Designing a small helical binder for a Bifidobacteriaceae tail assembly chaperone

This site poses a problem of mixed chemistry. The target, a tail assembly chaperone from Bifidobacteriaceae (possibly just one domain of it), presents helices rich in aliphatic and aromatic side chains, bordered by loops with exposed backbone, hydroxyl groups and acids. A binder has to cover the greasy surface without crowding it, and offer partners to the polar groups it shields from water.

The target sequence is: MATQQNMAPSIAEFDDWDETKETEALAEVAKQIKVRHIIKDNEYWALAPGGTVYKLPLYLSIADFEALSGAPTDTDSLDQVKRILTVFAGDEQAKQLEREPMQVAFNLIQDYGETLAKSQGVELGKSPTSAESSTPMTE

The starting binder, an 89-residue minibinder that meets the target with two helices, is: SLEEEYRELKEELRELQEEFKKIREEFRKEFKKRLREEEEGGAEEGDESEDLQELKNSFLIVLVDYFKGVRRLEMAIAEAEAEMEAEEQ

Computed backbone of the complex, before any changes:
Amino acid sequence: MATQQNMAPSIAEFDDWDETKETEALAEVAKQIKVRHIIKDNEYWALAPGGTVYKLPLYLSIADFEALSGAPTDTDSLDQVKRILTVFAGDEQAKQLEREPMQVAFNLIQDYGETLAKSQGVELGKSPTSAESSTPMTE
Amino acid sequence: SLEEEYRELKEELRELQEEFKKIREEFRKEFKKRLREEEEGGAEEGDESEDLQELKNSFLIVLVDYFKGVRRLEMAIAEAEAEMEAEEQ
Repeated sequence: MATQQNMAPSIAEFDDWDETKETEALAEVAKQIKVRHIIKDNEYWALAPGGTVYKLPLYLSIADFEALSGAPTDTDSLDQVKRILTVFAGDEQAKQLEREPMQVAFNLIQDYGETLAKSQGVELGKSPTSAESSTPMTE
Repeated sequence: SLEEEYRELKEELRELQEEFKKIREEFRKEFKKRLREEEEGGAEEGDESEDLQELKNSFLIVLVDYFKGVRRLEMAIAEAEAEMEAEEQ
């Protein structure tokens, strides 16, 4: 199909809008920008809501480390995410990321970062000087 | 003031970028040192030590955290700009 244009909302739809409908609509928008992942073959595979799968490593190769450690650091955050994808998956995946809602790109890198931390056994909030096994108490 | 907050946010972003550049150089130097030590020890290419792998993954985590920090500051700067524009109207 070339295009299907939705009709603009009627005045009645604006009049019927309330806080409950807004909350439900925003929750649905949040689902439309959610990134899911699986771990397969020692790789992080992210699924964007539009169906595109992005592959990111859990272990850097020497070549990827050298490429990323030599990259410019004074560009904006979206350019930096695109550079990571260019290094890991090539220009086509980086260009596809430009077609995603911007929040999807940042949700991807946030989810990836959390997964990386888990893969290295990093626990936020754990005392670095504690040698004993401390269980977090309630509260 | 909003103008003072805006300037402070821009300076914080610049400081974050400079701090990351220093950390990146430290990772690069340590990586080259450890790589040479493993090659001199007769390590084969597929048998990279756990220490070298951990160093690279630590850099990746720091890099990702840096991107998140840049994004946070970009959002705060954009909000301060919008508030200053609204006050001018």

All structures here are computed, and every effect on binding is a prediction drawn from them, not a measurement. Each design makes one replacement in the baseline, the best binder up to that point.

1. What does K68L, in the binder's second helix, do to binding? Result: Predicted binding is stronger, and this design becomes the baseline. Lys68 only grazes the target's Gln110, whereas leucine rests against it. Nearby, binder Ile61 gains contact with target Ala117, and binder Asp65 meets target Leu124 and hydrogen-bonds to the backbone of Gly125. A compact, uncharged side chain probably lets this stretch of helix settle more closely.

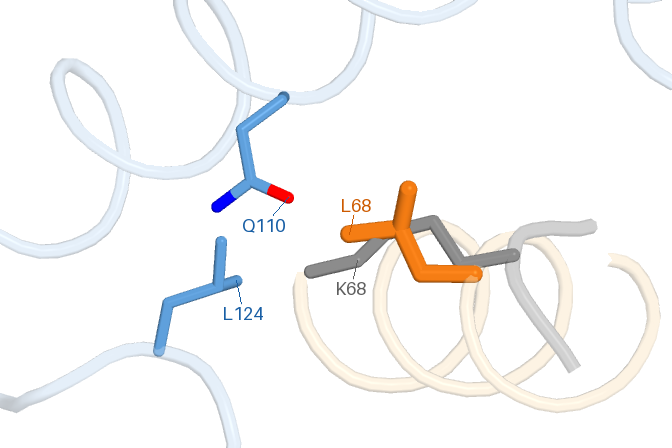
K68L with target Gln110 and Leu124; in all close-ups the old side chain is gray, the new one orange and the target's residues blue. Each close-up shows one of several predicted models, with close polar atoms joined by dashes; the text counts only contacts that most of the models share.

2. How does the binder respond to L60F, in the second helix? Result: The replacement brings a predicted loss, so leucine stays. Binder Leu60 sits among the target's Leu60, Phe88 and Leu116. Phenylalanine keeps these neighbors and also reaches target Leu68, Ile84 and Tyr112. The added contacts do not explain the loss, though a large, rigid ring may fit this hydrophobic pocket awkwardly.

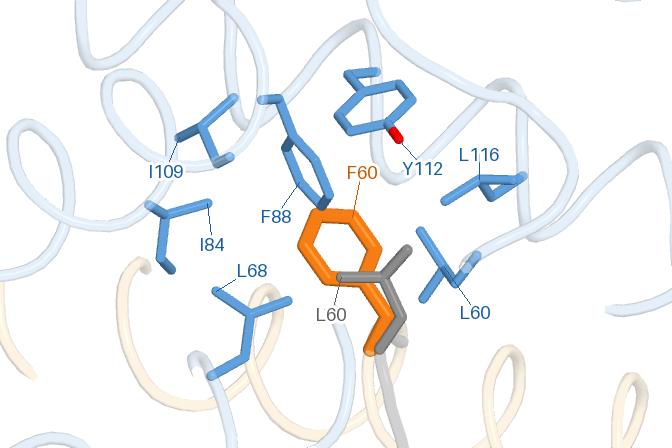
L60F among target Leu60, Leu68, Ile84, Phe88, Tyr112 and Leu116.

3. What follows from I23E, which puts an acid in the first helix? Result: Predicted binding is about the same, and the baseline stands. Ile23 lies against Thr129 in a target loop, which glutamate only brushes. The contact between binder Ile61 and target Ala117 also goes. Neither seems to contribute much.

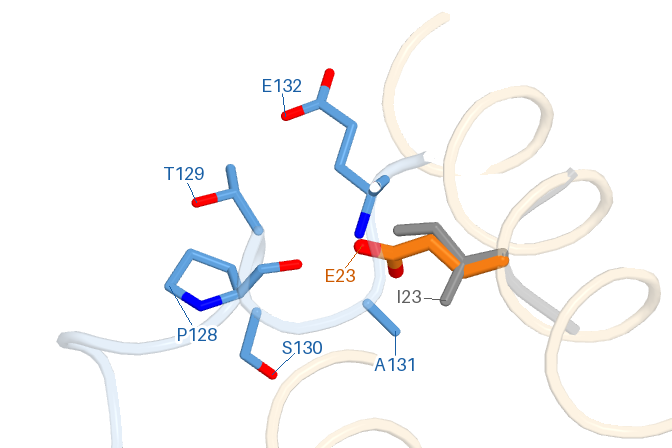
I23E beside the target stretch from Pro128 to Glu132.

4. What is the effect of F20A, which removes a ring from the first helix? Result: There is no clear predicted change, and Phe20 is retained. Both phenylalanine and alanine touch the target's Thr73, so a methyl group apparently suffices here. Binder Arg24 meanwhile trades a hydrogen bond to the backbone of target Ser69 for one to that of target Leu68.

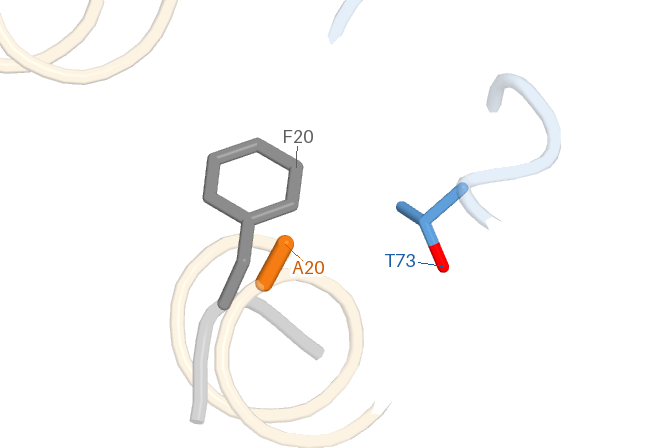
F20A next to target Thr73.

5. How does K56M, in the second helix, compare with the baseline? Result: It gives a predicted gain and is carried forward. Lys56 touches the target's Leu60 and Phe65 and hydrogen-bonds to the backbone of that leucine. Methionine gives up the bond but extends the contact to target Ser61 and Ile62. Elsewhere, binder Leu52 and Phe31 reach target Ile62 and Glu66, respectively, and binder Lys21 forms a salt bridge with target Asp74. Methionine offers much of lysine's reach without the charge, which plausibly suits this largely nonpolar patch.

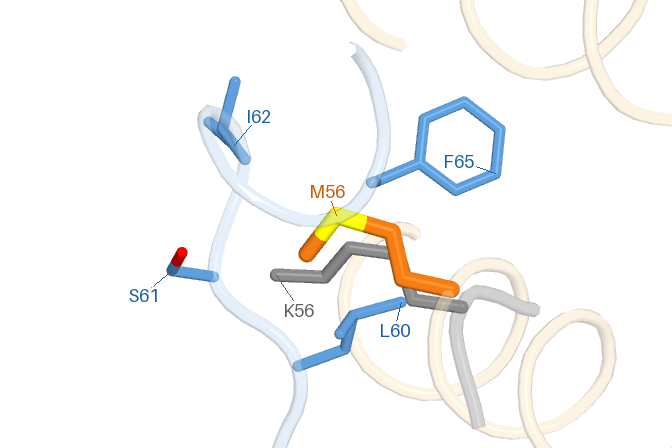
K56M with target Leu60, Ser61, Ile62 and Phe65.

6. What happens with E74A, farther along the second helix? Result: Predicted binding is much weaker, and the replacement is dropped. Glu74 lies against the target's Asp76 and Ser77, hydrogen-bonding to both the backbone and the side chain of Ser77. Alanine makes no lasting contact, and binder Arg71 and Leu68 lose touch with target Ser77 and Leu124, respectively. Ser77 sits at the start of a helix, where free backbone NH groups welcome a carboxylate, so glutamate probably anchors this end of the interface.

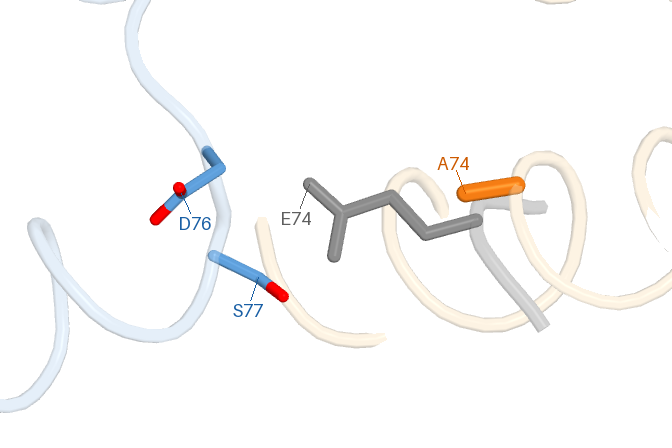
E74A near target Asp76 and Ser77.

7. What does V64A, in the middle of the second helix, do? Result: The predicted loss is large, so the baseline keeps valine. Val64 presses against the target's Tyr112, while alanine makes only glancing contact with Ile109 and Gly113. Binder Leu68 again parts from target Leu124, and the salt bridge from binder Lys21 disappears. Removing two methyl groups probably leaves a gap against the target helix.

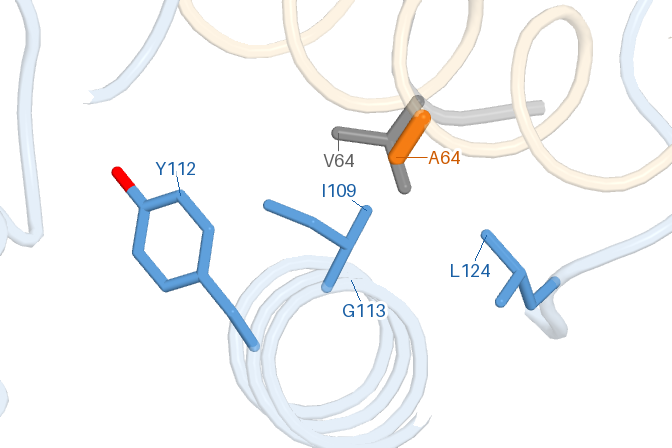
V64A with target Ile109, Tyr112, Gly113 and Leu124.

8. How does E74N, an amide in place of the acid, fare? Result: Predicted binding is weaker, and Glu74 remains. Like alanine, asparagine fails to hold the target's Asp76 and Ser77. Binder Phe67 also shifts from target Ser77 and Val81 toward Gln80 and Ile84. Polarity alone seems insufficient, and glutamate's length, its charge or both may be needed. The contacts do not show why asparagine costs less than alanine.

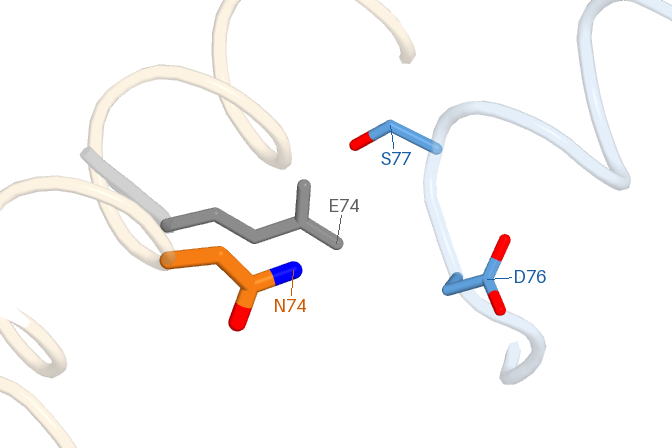
E74N near target Asp76 and Ser77.

9. What comes of F67I, in the second helix? Result: Predicted binding is stronger, making this design the baseline. Phe67 touches the target's Ser77, Val81, Phe106 and Ile109, whereas isoleucine touches just Ser77 and Gln80. Its neighbors rearrange: binder Leu60 gains target Tyr112, and binder Val64 moves from Tyr112 to Ile109 and Gly113. The smaller side chain may let the helix seat better, despite the loss of the Lys21 salt bridge and of binder Asn57's contact with target Tyr59.

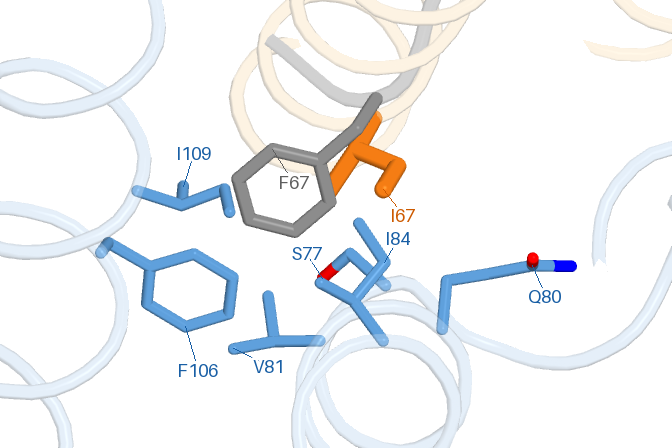
F67I among target Ser77, Gln80, Val81, Ile84, Phe106 and Ile109.

10. What does Q17H, in the first helix, change? Result: Predicted binding holds level, and the baseline is kept. Histidine preserves glutamine's contact with the target's Asp74 and adds a hydrogen bond to the backbone of Thr73. The Lys21 salt bridge returns, but binder Arg28 loses its bond to the backbone of target Ser69. These polar exchanges may cancel, or each may be worth little in competition with water.

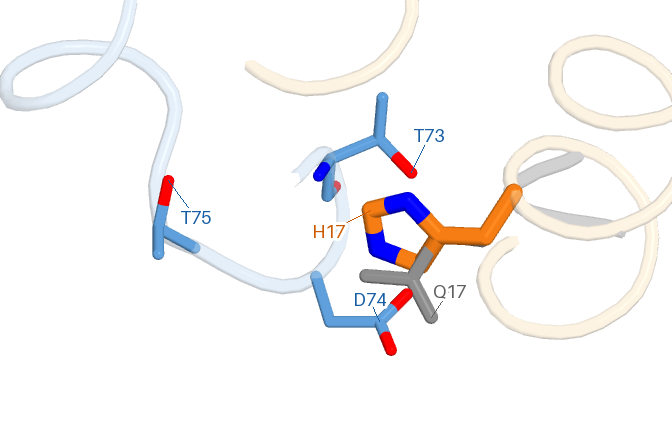
Q17H beside target Thr73, Asp74 and Thr75.

11. How does L73I, a swap of isomers in the second helix, affect binding? Result: The prediction is essentially unchanged, so Leu73 stays. Neither side chain keeps contact with the target. Although next in sequence to the binder's Glu74, this position appears to lie outside the interface.

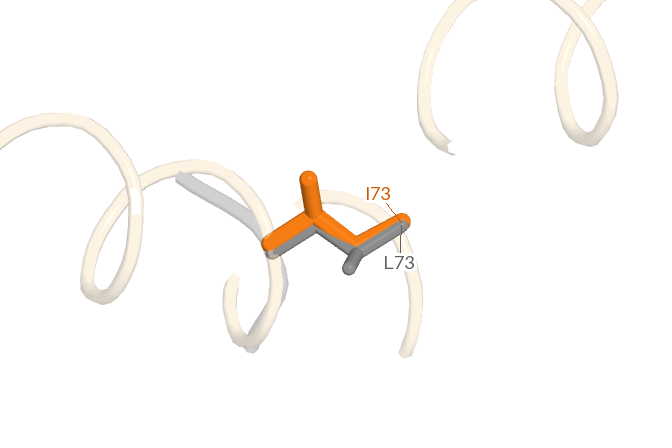
L73I, with no target residue near enough to draw.

12. What is the consequence of E30K, a charge reversal in the first helix? Result: Neither a gain nor a loss is predicted, and the replacement is not adopted. Neither glutamate nor lysine engages the target, which suggests that the charge here has little influence on it.

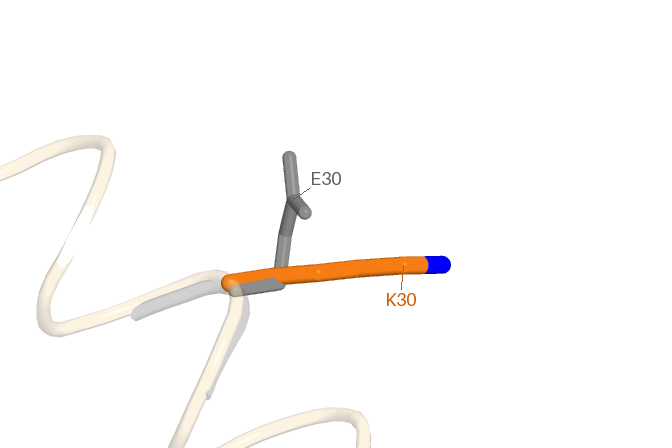
E30K, with no target residue within drawing range.

13. How does V64I, which adds a carbon in the second helix, turn out? Result: Predicted binding is comparable, and valine is retained. In this baseline Val64 contacts the target's Ile109, Gly113 and Leu124. Isoleucine keeps the first two and exchanges Leu124 for Tyr112. Taken with V64A, this suggests that the position needs about valine's bulk, and tolerates a little more without benefiting.

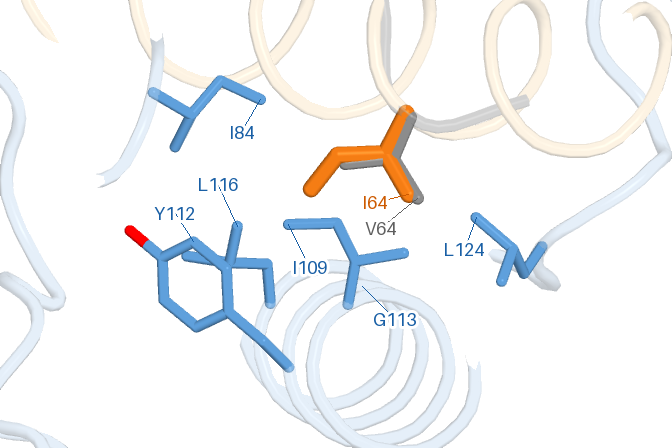
V64I among target Ile109, Tyr112, Gly113, Leu116 and Leu124.

14. What does R28K, one base for another in the first helix, do? Result: Predicted binding hardly moves, and Arg28 remains. Arginine hydrogen-bonds to the backbone and side chain of the target's Ser69. Lysine still lies against that serine but forms neither bond, so these bonds seem dispensable, unlike those of binder Glu74.

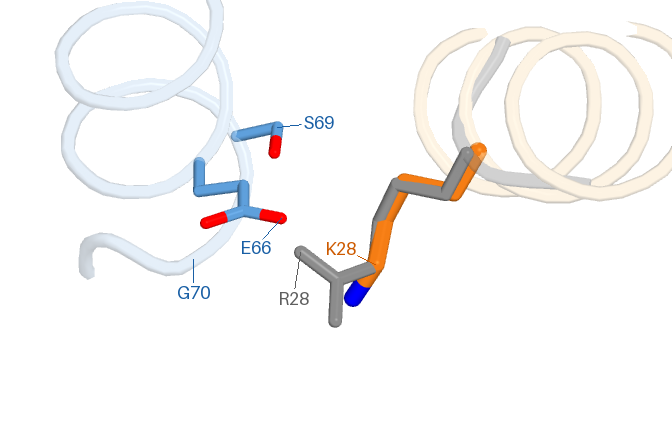
R28K near target Glu66, Ser69 and Gly70.

15. What does I23E do in the present baseline, which now carries Met56 and Ile67? Result: Once again the predicted effect is neutral, and isoleucine stays. Ile23 now rests on the target's Pro128, while glutamate keeps no contact. The same outcome in two backgrounds suggests that this touch on the loop is incidental.

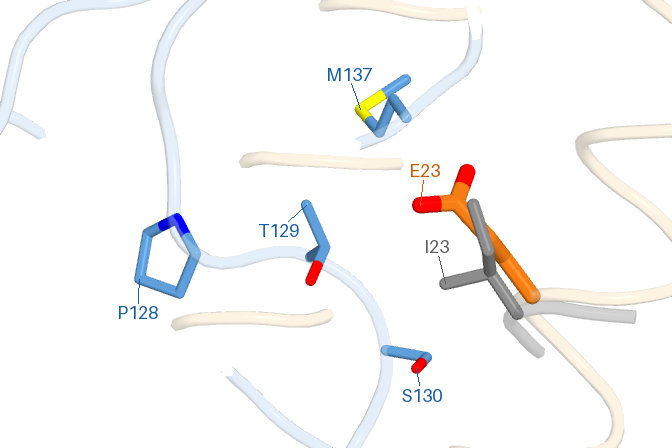
I23E with target Pro128, Thr129, Ser130 and Met137.

16. How does L60I, in the second helix, measure up? Result: It matches the baseline in predicted binding and is not kept. Isoleucine retains the target's Leu60, Phe88 and Leu116, and trades Tyr112 for target Leu68. Binder Asn57 gains target Leu116 but loses a hydrogen bond to the backbone of target Leu60, and binder Ile61 and Leu63 each shed a contact. The pocket seems to accept either aliphatic isomer more readily than phenylalanine.

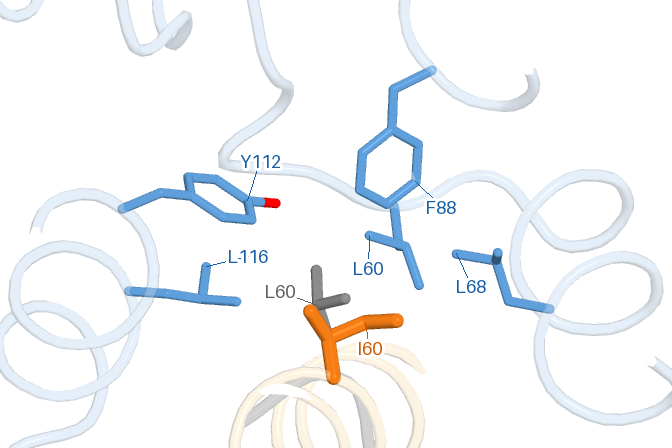
L60I among target Leu60, Leu68, Phe88, Tyr112 and Leu116.

17. What follows from L52T, early in the second helix? Result: No appreciable change is predicted, and the baseline stands. Leu52 touches the target's Ile62, and the shorter, more polar threonine does not. The contact may be redundant, since binder Phe31 and Met56 also cover Ile62 in the baseline.

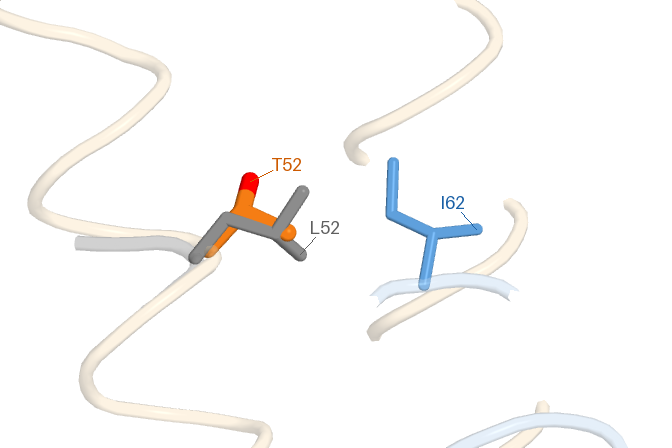
L52T next to target Ile62.

18. What is the effect of D65Y, an aromatic ring for an acid in the second helix? Result: Predicted binding stays about level, and Asp65 is retained. Aspartate lies against the target's Leu124 and Ser127, hydrogen-bonding to Ser127 and to the backbone of Gly125. Tyrosine gives all this up and merely skims target Ala117. The contacts do not explain why that costs so little, though the loop may be too mobile to provide a firm hold.

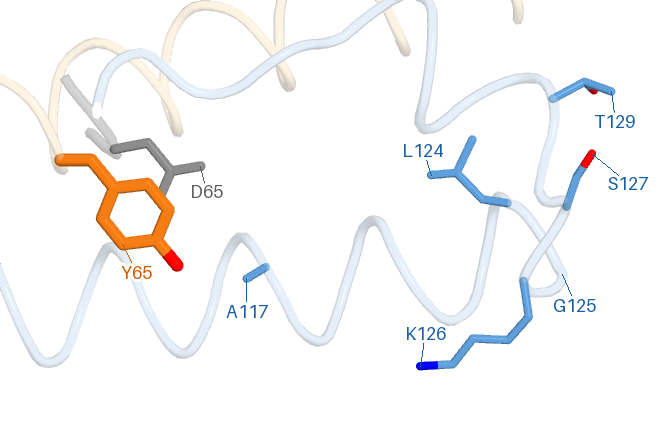
D65Y with target Ala117 and the loop residues Leu124 to Ser127 and Thr129.

19. What does K21M, in the first helix, do to binding? Result: The prediction shows little difference, so Lys21 stays. Both side chains only graze the target's Thr73. Binder Arg24 gains a hydrogen bond to the backbone of target Ser69, while binder Gln17 loses target Asp74. The same substitution gave a predicted gain at position 56, but here methionine appears to have no nonpolar patch to cover.

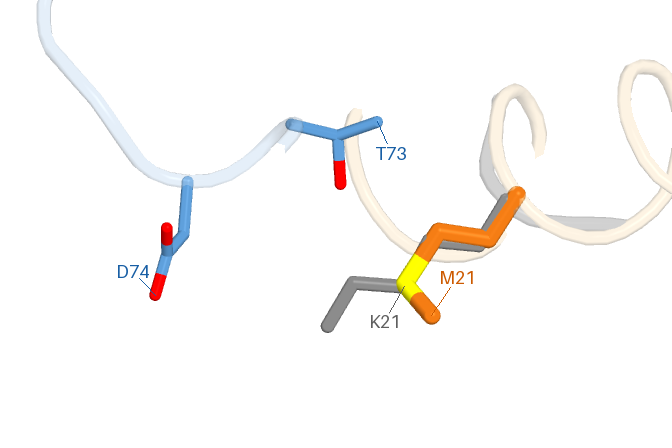
K21M near target Thr73 and Asp74.

The best design overall is number 9, which combines K68L, K56M and F67I. Its predicted binding is much stronger than that of the starting binder, and its interface is modelled with confidence.

Its sequence is: SLEEEYRELKEELRELQEEFKKIREEFRKEFKKRLREEEEGGAEEGDESEDLQELMNSFLIVLVDYILGVRRLEMAIAEAEAEMEAEEQ

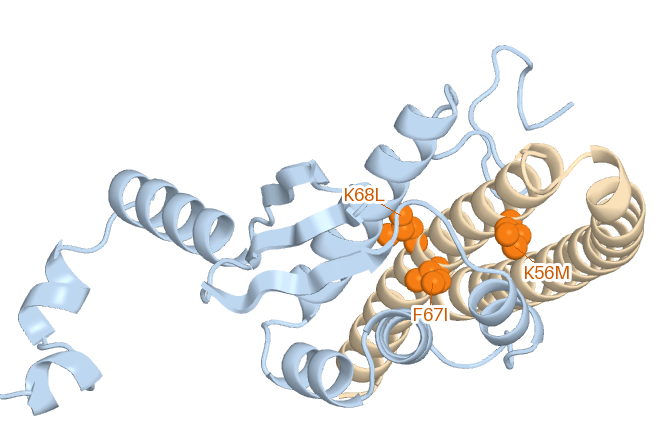
The whole final complex, with the target in pale blue, the binder in pale orange and the side chains that differ from the start as orange spheres.

For this target, the predictions favor a binder whose second helix carries the interface with nonpolar side chains of moderate size. They favor methionine at binder position 56, against target Leu60, Ile62 and Phe65, and leucine or isoleucine at 60, in the pocket lined by target Leu60, Phe88 and Leu116. Position 64 does best with valine or isoleucine against target Ile109 and Gly113. Isoleucine is preferred at 67, beside target Ser77 and Gln80, and leucine at 68, beside target Ile109 and Gln110. Binder Phe59 and Leu63 also lie in this hydrophobic core, but their importance is untested.

The polar interaction that the predictions clearly favor is binder Glu74 hydrogen-bonded to target Ser77. Single replacements at binder positions 17, 20, 21, 23, 28, 30, 52, 65 and 73 make little predicted difference, even when hydrogen bonds come or go.

The predictions argue against lysine at 56 or 68, phenylalanine at 60 or 67, alanine at 64, and alanine or asparagine at 74. At both 60 and 67 the ring touches more of the target than the aliphatic side chain, yet predicted binding is weaker, so fit appears to matter more than the extent of contact.